Engineer: The target is a PucR family transcriptional regulator from Streptomyces.

Target sequence: GRLLAALPETRRVLATLAETRLTPLAAHDTAHGTDLLASLRAFLEHNGGWEAAAAALGVHRHTLRSRMERVRGVLGADLDSAHVRAELLMALSAWQEPGDLGSRD

Starting minibinder: SDSRINILQALYYFVLLLAERDPELEAFGQEVAREANRYMREADRYYRENGGTYSPSQLDGIEEFLAEVLERLDRHFARKRRRAARR

Structure prediction before any mutation:
């Protein structure tokens, strides 16, 4: 997060990863008026812990599970894989929301 | 689980993935794997022994280690970019 602001080459590599891996989900959210990206972030930040992530989002576990199945479908990503989750969490650390022009480096 | 520990685990896997594709990172990846595993084991032991809390000094050490790994990656990526630009 904040540490990456001082590390331009690492941020560049992670931003490319983020664009490659997360753009399909962001496009889906825009097209459908959803925020699956926020649900994915909570899921990954709690290391795939359903109760903790659902609580952080203020939803039931079944709602989060349904959302993660949609995420799996949109990204073609095996969210049960620790390597996939780690890669996505690192990508999220560099992800810049569309229209966030105040976050210039 | 603490966010710094989750980030440490994620960075550990990320560095291993990078090292699979970049032989110059092989030794660094082994170093990161060894140190990250040590930090995670020590934090887990303290957590179990201290009523489900983490040591503040251990968390500070983890944060310093994360910064060091990211800085070394940054220098590595900068060197690769400079070499590519000379071609």
């Amino acid at each position: 997060g904040r540490l990456l602001a001082a590390l331009p080459e690492t941020r560049r590599v992670l931003a490319t990863l983020a664009e490659t891996r997360l753009t399909p989900l962001a496009a889906h959210d825009t097209a459908h008026g959803t925020d699956l990206l926020a649900s994915l972030r909570a899921f990954l930040e709690h290391n795939g812990g359903w109760e903790a992530a659902a609580a952080a989002l203020g939803v039931h576990r079944h709602t989060l599970r349904s959302r993660m199945e949609r995420v799996r479908g949109v990204l073609g990503a095996d969210l049960d894989s620790a390597h996939v989750r780690a890669e996505l969490l690192m990508a999220l650390s560099a992800w810049q929301e569309p229209g966030d022009l105040g976050s210039r480096d | 689980s603490d966010s710094r520990i989750n980030i440490l685990q994620a960075l550990y896997y990320f560095v291993l993935l990078l090292a699979e594709r970049d032989p110059e990172l092989e030794a660094f990846g082994q170093e990161v794997a060894r140190e990250a595993n040590r930090y995670m084991r020590e934090a887990d032991r303290y957590y179990r022994e201290n009523g489900g809390t983490y040591s503040p000094s251990q968390l500070d050490g983890i944060e310093e280690f994360l910064a060091e790994v990211l800085e070394r990656l940054d220098r590595h990526f900068a060197r690769k970019r400079r070499r590519a630009a000379r071609r």

Analyst: Every structure and every effect on binding here is computed rather than measured.

Engineer: Does L17R improve binding, or is it a liability?

Analyst: It's predicted to improve binding, and the variant becomes the parent, the design we build on. Leu17, on the binder's first helix, rests against target His83, while arginine only grazes it. That contact doesn't explain the gain.

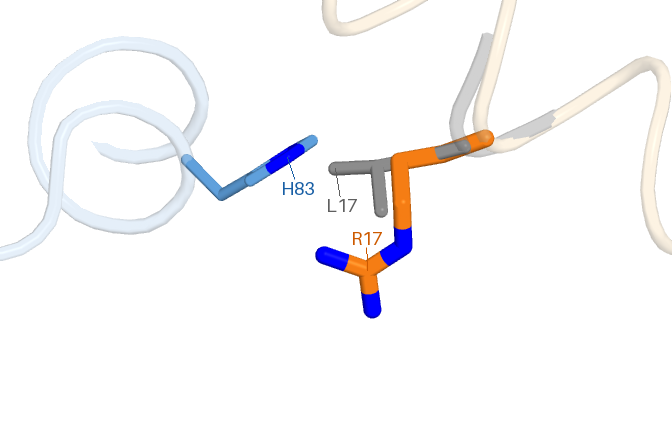
L17R beside target His83, with the old side chain gray, the new one orange and target residues blue. Here and below, any dashes link polar atoms that lie close in one sampled model; a bond that most other predictions lack is treated as absent in the text.

Engineer: Does the binder bind the target better with F14W?

Analyst: Yes, better in the prediction, so it's kept. Phe14, on the binder's first helix, lies against target Leu14 and Met90. Tryptophan holds those contacts and reaches target Val13 too, so its larger ring probably covers this hydrophobic patch more fully.

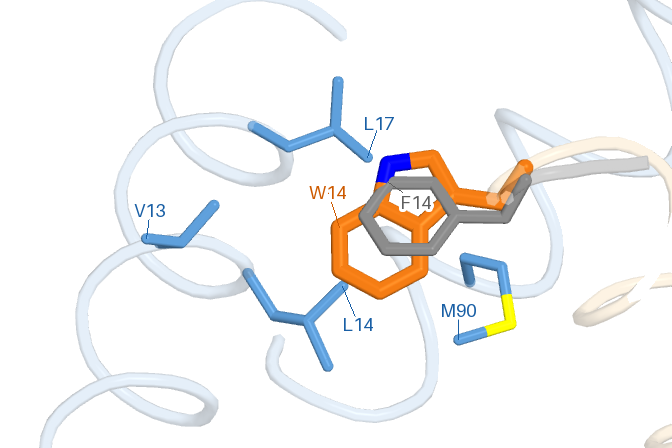
F14W with target Val13, Leu14, Leu17 and Met90.

Engineer: How does S3I/R17M/F77L stack up against the parent?

Analyst: Behind it on predicted binding, so the parent stays. Binder Ile3 meets target Glu45, where serine had no steady contact. But the parent's Arg17 now forms a salt bridge with target Glu87, which uncharged methionine can only lean against. On the binder's third helix, Leu77 keeps target Glu9 and Val13 but loses Thr10, and binder Ala67 leaves target Leu3. The lost bridge may matter, though this step doesn't isolate it.

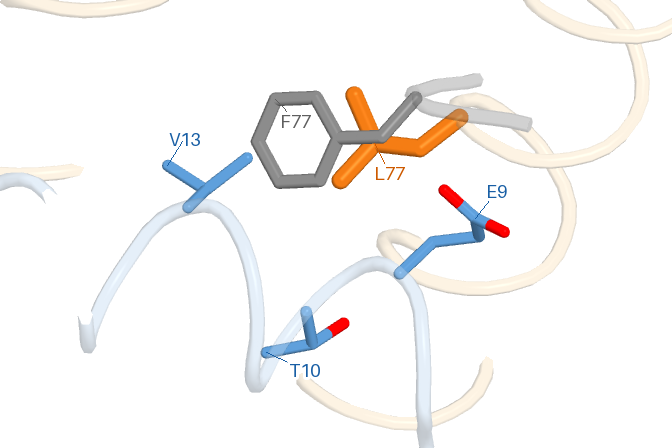
F77L with target Glu9, Thr10 and Val13.

Engineer: Would R81K hurt how this binder sticks to the target?

Analyst: No, it's predicted to have no real effect, and it isn't adopted. At this spot on the binder's third helix, either side chain forms a salt bridge with target Glu9 and sits near the like charge of target Arg12.

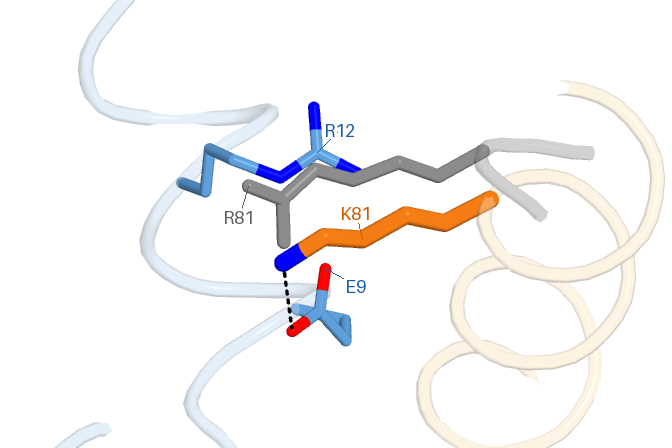
R81K with target Glu9 and Arg12.

Engineer: Is I7Y a neutral change as far as binding goes?

Analyst: Yes, neutral as modelled, so the parent stands. Ile7, on the binder's first helix, has no steady partner, whereas tyrosine hydrogen-bonds to the backbone of target Gly1 and touches target Met90. Elsewhere contacts come and go: binder Trp14, for instance, trades target Val13 for Thr10. The gains and losses may cancel.

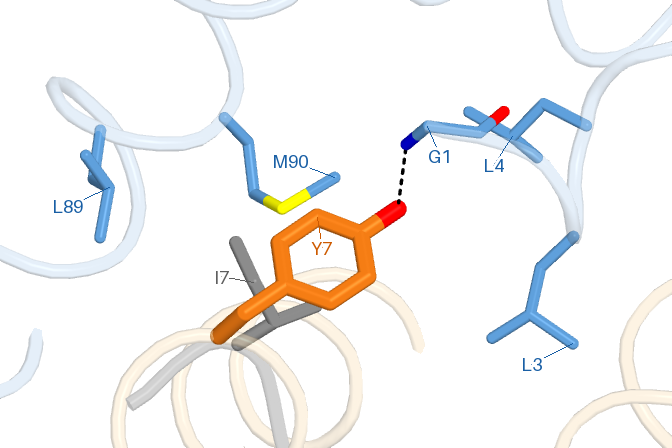
I7Y with target Gly1, Leu3, Leu4, Leu89 and Met90.

Engineer: Is A10W/L70W/F77T an improvement or a liability?

Analyst: A large predicted liability, and it's dropped. In the parent, Ala10 nestles against target Ala86, Leu89 and Met90, Leu70 against target Leu3, and Phe77 against target Glu9, Thr10 and Val13. The variant can't be placed reliably, so its contacts are unknown. Bulky tryptophans may crowd the interface, but no single mutation can be blamed.

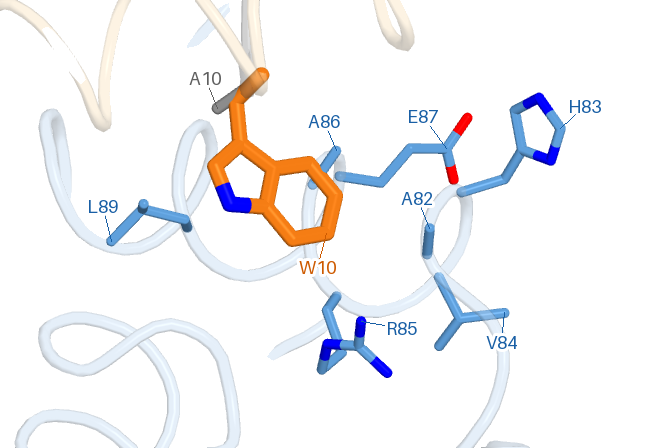
A10W laid onto the parent's pose, with target residues including Ala82, Ala86 and Leu89.

Engineer: Does the binder hold the target better with Y13S?

Analyst: No, it's expected to bind worse, so tyrosine stays. From the binder's first helix, Tyr13 covers target Ala82, His83 and Ala86. Serine offers only a hydrogen bond to that histidine, which binder Arg17 now also touches. That apparently doesn't repay the lost nonpolar packing.

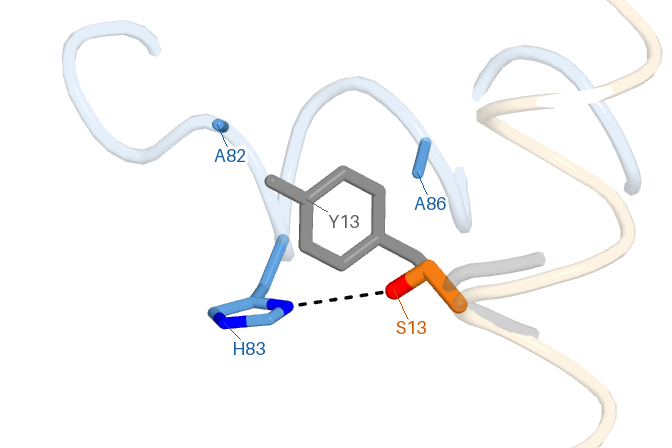
Y13S with target Ala82, His83 and Ala86.

Engineer: How does R17K compare with the parent on binding?

Analyst: Roughly level in the prediction, so arginine remains. Lysine preserves the salt bridge with target Glu87, though it comes near the positive charge of target Arg21. Either basic side chain seems to serve.

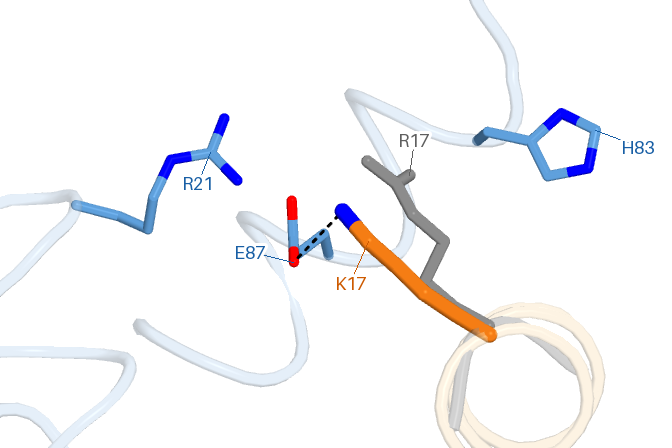
R17K with target Arg21, His83 and Glu87.

Engineer: Would A10L hurt binding?

Analyst: Yes, it's predicted to hurt badly, and it's discarded. Leucine touches the same target residues as alanine, Ala86, Leu89 and Met90. However, binder Asn6 loses its hydrogen bond to the backbone of target Glu45, binder Trp14 loses target Val13, and contacts shift along the binder's third helix. The extra bulk probably wedges a close fit apart.

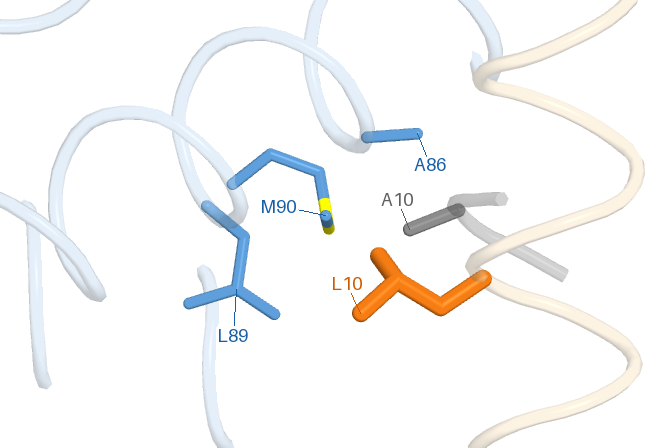
A10L with target Ala86, Leu89 and Met90.

Engineer: Is S3I/I7Y/R81K neutral for binding?

Analyst: No, it's computed to be beneficial, and this becomes the parent. Binder Ile3 rests on target Glu45, while binder Tyr7 hydrogen-bonds to that glutamate and lies against target Leu89. Neither position had a steady contact before. Binder Lys81 keeps the bridge to target Glu9. Since I7Y and R81K are each neutral alone, the gain may come from Ile3 or from the combination, in which the tyrosine finds different partners.

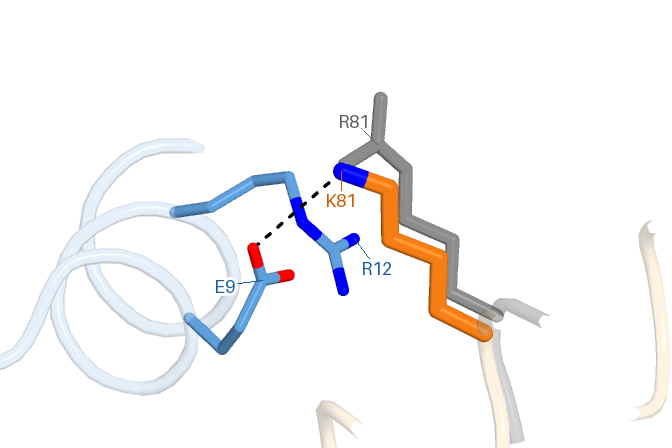
R81K, one of this step's mutations, with target Glu9 and Arg12.

Engineer: Does W14F improve binding, or is it a liability?

Analyst: It's a large liability as modelled, so tryptophan stays. Phenylalanine keeps target Leu14 and Met90 but lets go of Val13. Hydrogen bonds from binder Gln9 to target Asn47 and from the backbone of binder Leu70 to target Thr10 also disappear. The larger ring may therefore help seat both binding helices.

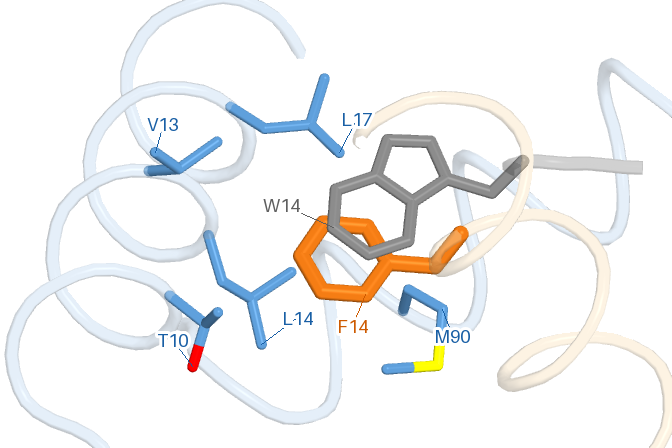
W14F with target Thr10, Val13, Leu14, Leu17 and Met90.

Engineer: Does the design bind better with Y13I/L66M/L73F/F77L?

Analyst: Yes, better by prediction, and all four mutations carry forward. Binder Ile13 retains target His83 and Ala86 but gives up Ala82. On the binder's third helix, Phe73 settles against target Thr10, which Leu73 only brushed, while Leu77 releases that threonine and keeps target Glu9 and Val13. Binder position 66 has no steady contact either way. Elsewhere, binder Arg17 gains packing with target His83 and binder Asp74 with target Thr10, while binder Ala10 loses target Met90. Moving the aromatic ring a helical turn may help, but the credit belongs to the set.

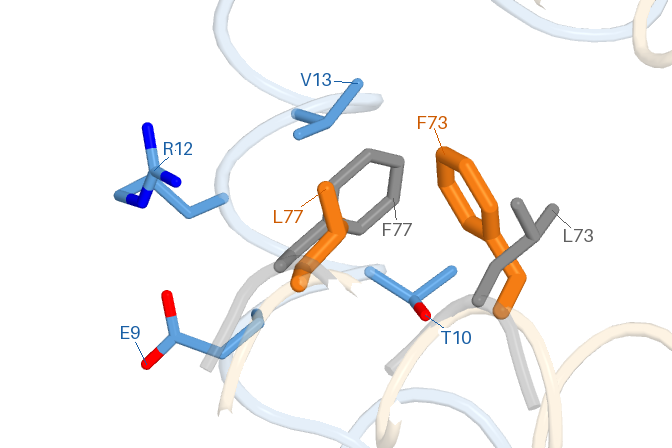
F77L and L73F with target Glu9, Thr10, Arg12 and Val13.

Engineer: How does E71V stack up against this parent?

Analyst: Roughly level on computed binding, so it isn't kept. Glutamate and valine both reach from the binder's third helix to Leu7 in a target loop, and binder Ala67 slips off target Leu3. A more hydrophobic side chain brings no evident advantage here.

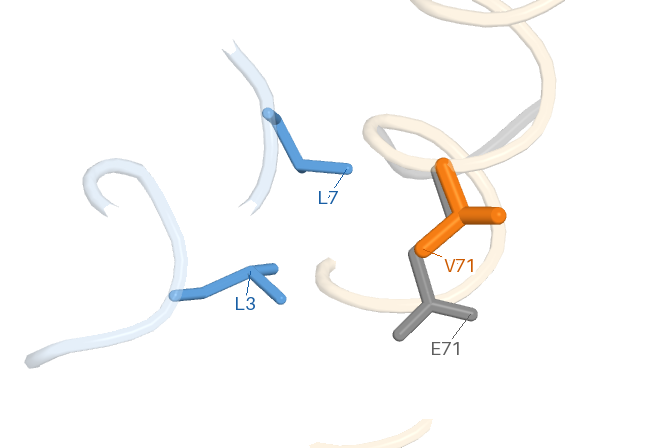
E71V with target Leu3 and Leu7.

Engineer: Would N6D hurt how the binder sticks?

Analyst: Yes, it's predicted to hurt severely, so asparagine stays. Asn6, on the binder's first helix, hydrogen-bonds to the backbone of target Glu45 and sits against target Asn47. The variant has no dependable placement. Aspartate can't donate a hydrogen bond to a backbone carbonyl, and it would bring negative charge near the glutamate, either of which could explain the loss.

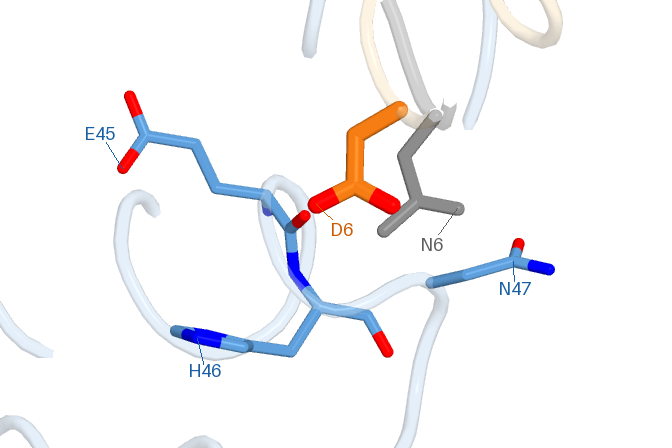
N6D laid onto the parent's pose, with target Glu45, His46 and Asn47.

Engineer: Is L77G a neutral change?

Analyst: No, it's detrimental to predicted binding, and leucine remains. Binder Leu77 lies against target Glu9 and Val13, whereas glycine hardly reaches the glutamate. Binder Asp74 also loses packing and a hydrogen bond with target Thr10. Binder Leu70 and Phe73 pick up contacts nearby, apparently without making up the difference. Glycine may also loosen the helix.

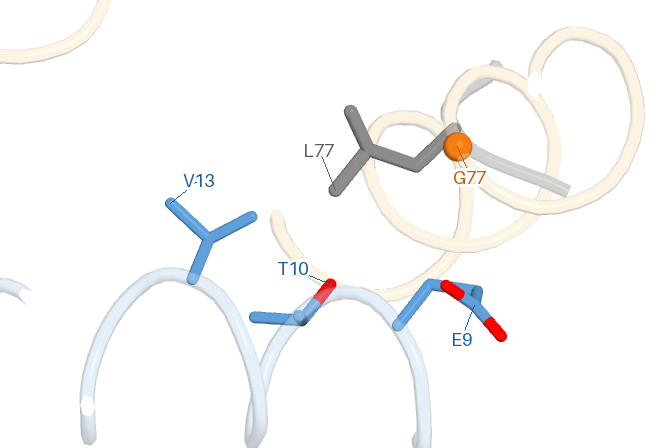
L77G with target Glu9, Thr10 and Val13.

Engineer: Does Q9M/A10N/F73M/L77P improve binding, or is it a liability?

Analyst: It's expected to be a major liability, so the parent stands. There, Gln9 hydrogen-bonds to target Asn47, Ala10 fits against target Ala86 and Leu89, and Phe73 and Leu77 cover target Glu9, Thr10 and Val13. The variant's position is too uncertain to read contacts from. Proline in a helix and a larger, polar residue at binder position 10 are plausible causes, but their effects can't be separated.

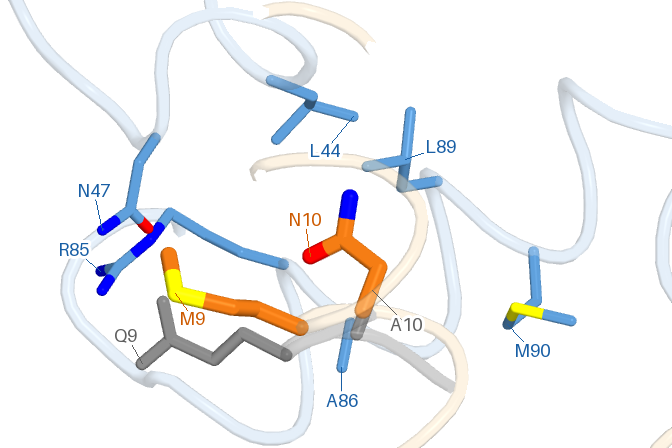
A10N and Q9M laid onto the parent's pose, with target residues including Asn47, Ala86 and Leu89.

Engineer: Which design is best overall?

Analyst: The one carrying S3I/I7Y/Y13I/F14W/L17R/L66M/L73F/F77L/R81K. It's predicted to bind far better than the start, with a confidently modelled interface.

Final sequence: SDIRINYLQALYIWVLRLAERDPELEAFGQEVAREANRYMREADRYYRENGGTYSPSQLDGIEEFMAEVLERFDRHLARKKRRAARR

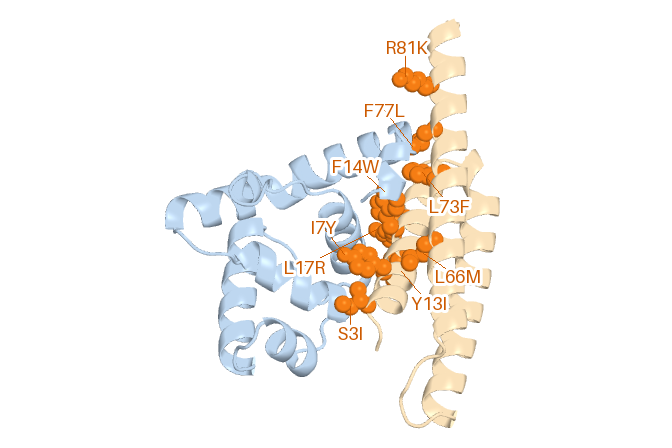
The whole final complex, with the target pale blue, the binder pale orange and side chains that differ from the start as orange spheres.

Engineer: What does this target want from a binder?

Analyst: On the binder's first helix, the predictions favor asparagine at 6 for the backbone of target Glu45, a small alanine at 10 against target Ala86 and Leu89, and tryptophan at 14 against target Val13, Leu14, Leu17 and Met90. They also favor a substantial packing side chain at binder position 13, arginine or lysine at 17, and, as part of a combination, Ile3 and Tyr7 beside target Glu45.

On the binder's third helix, the favored design surrounds target Glu9, Thr10 and Val13 with its own Phe73 and Leu77, a hydrogen-bonding Asp74 that no step varies, and a positive charge at 81.

The predictions argue against aspartate at binder position 6, bulk at 10, serine at 13, the smaller phenylalanine ring at 14 and glycine at 77.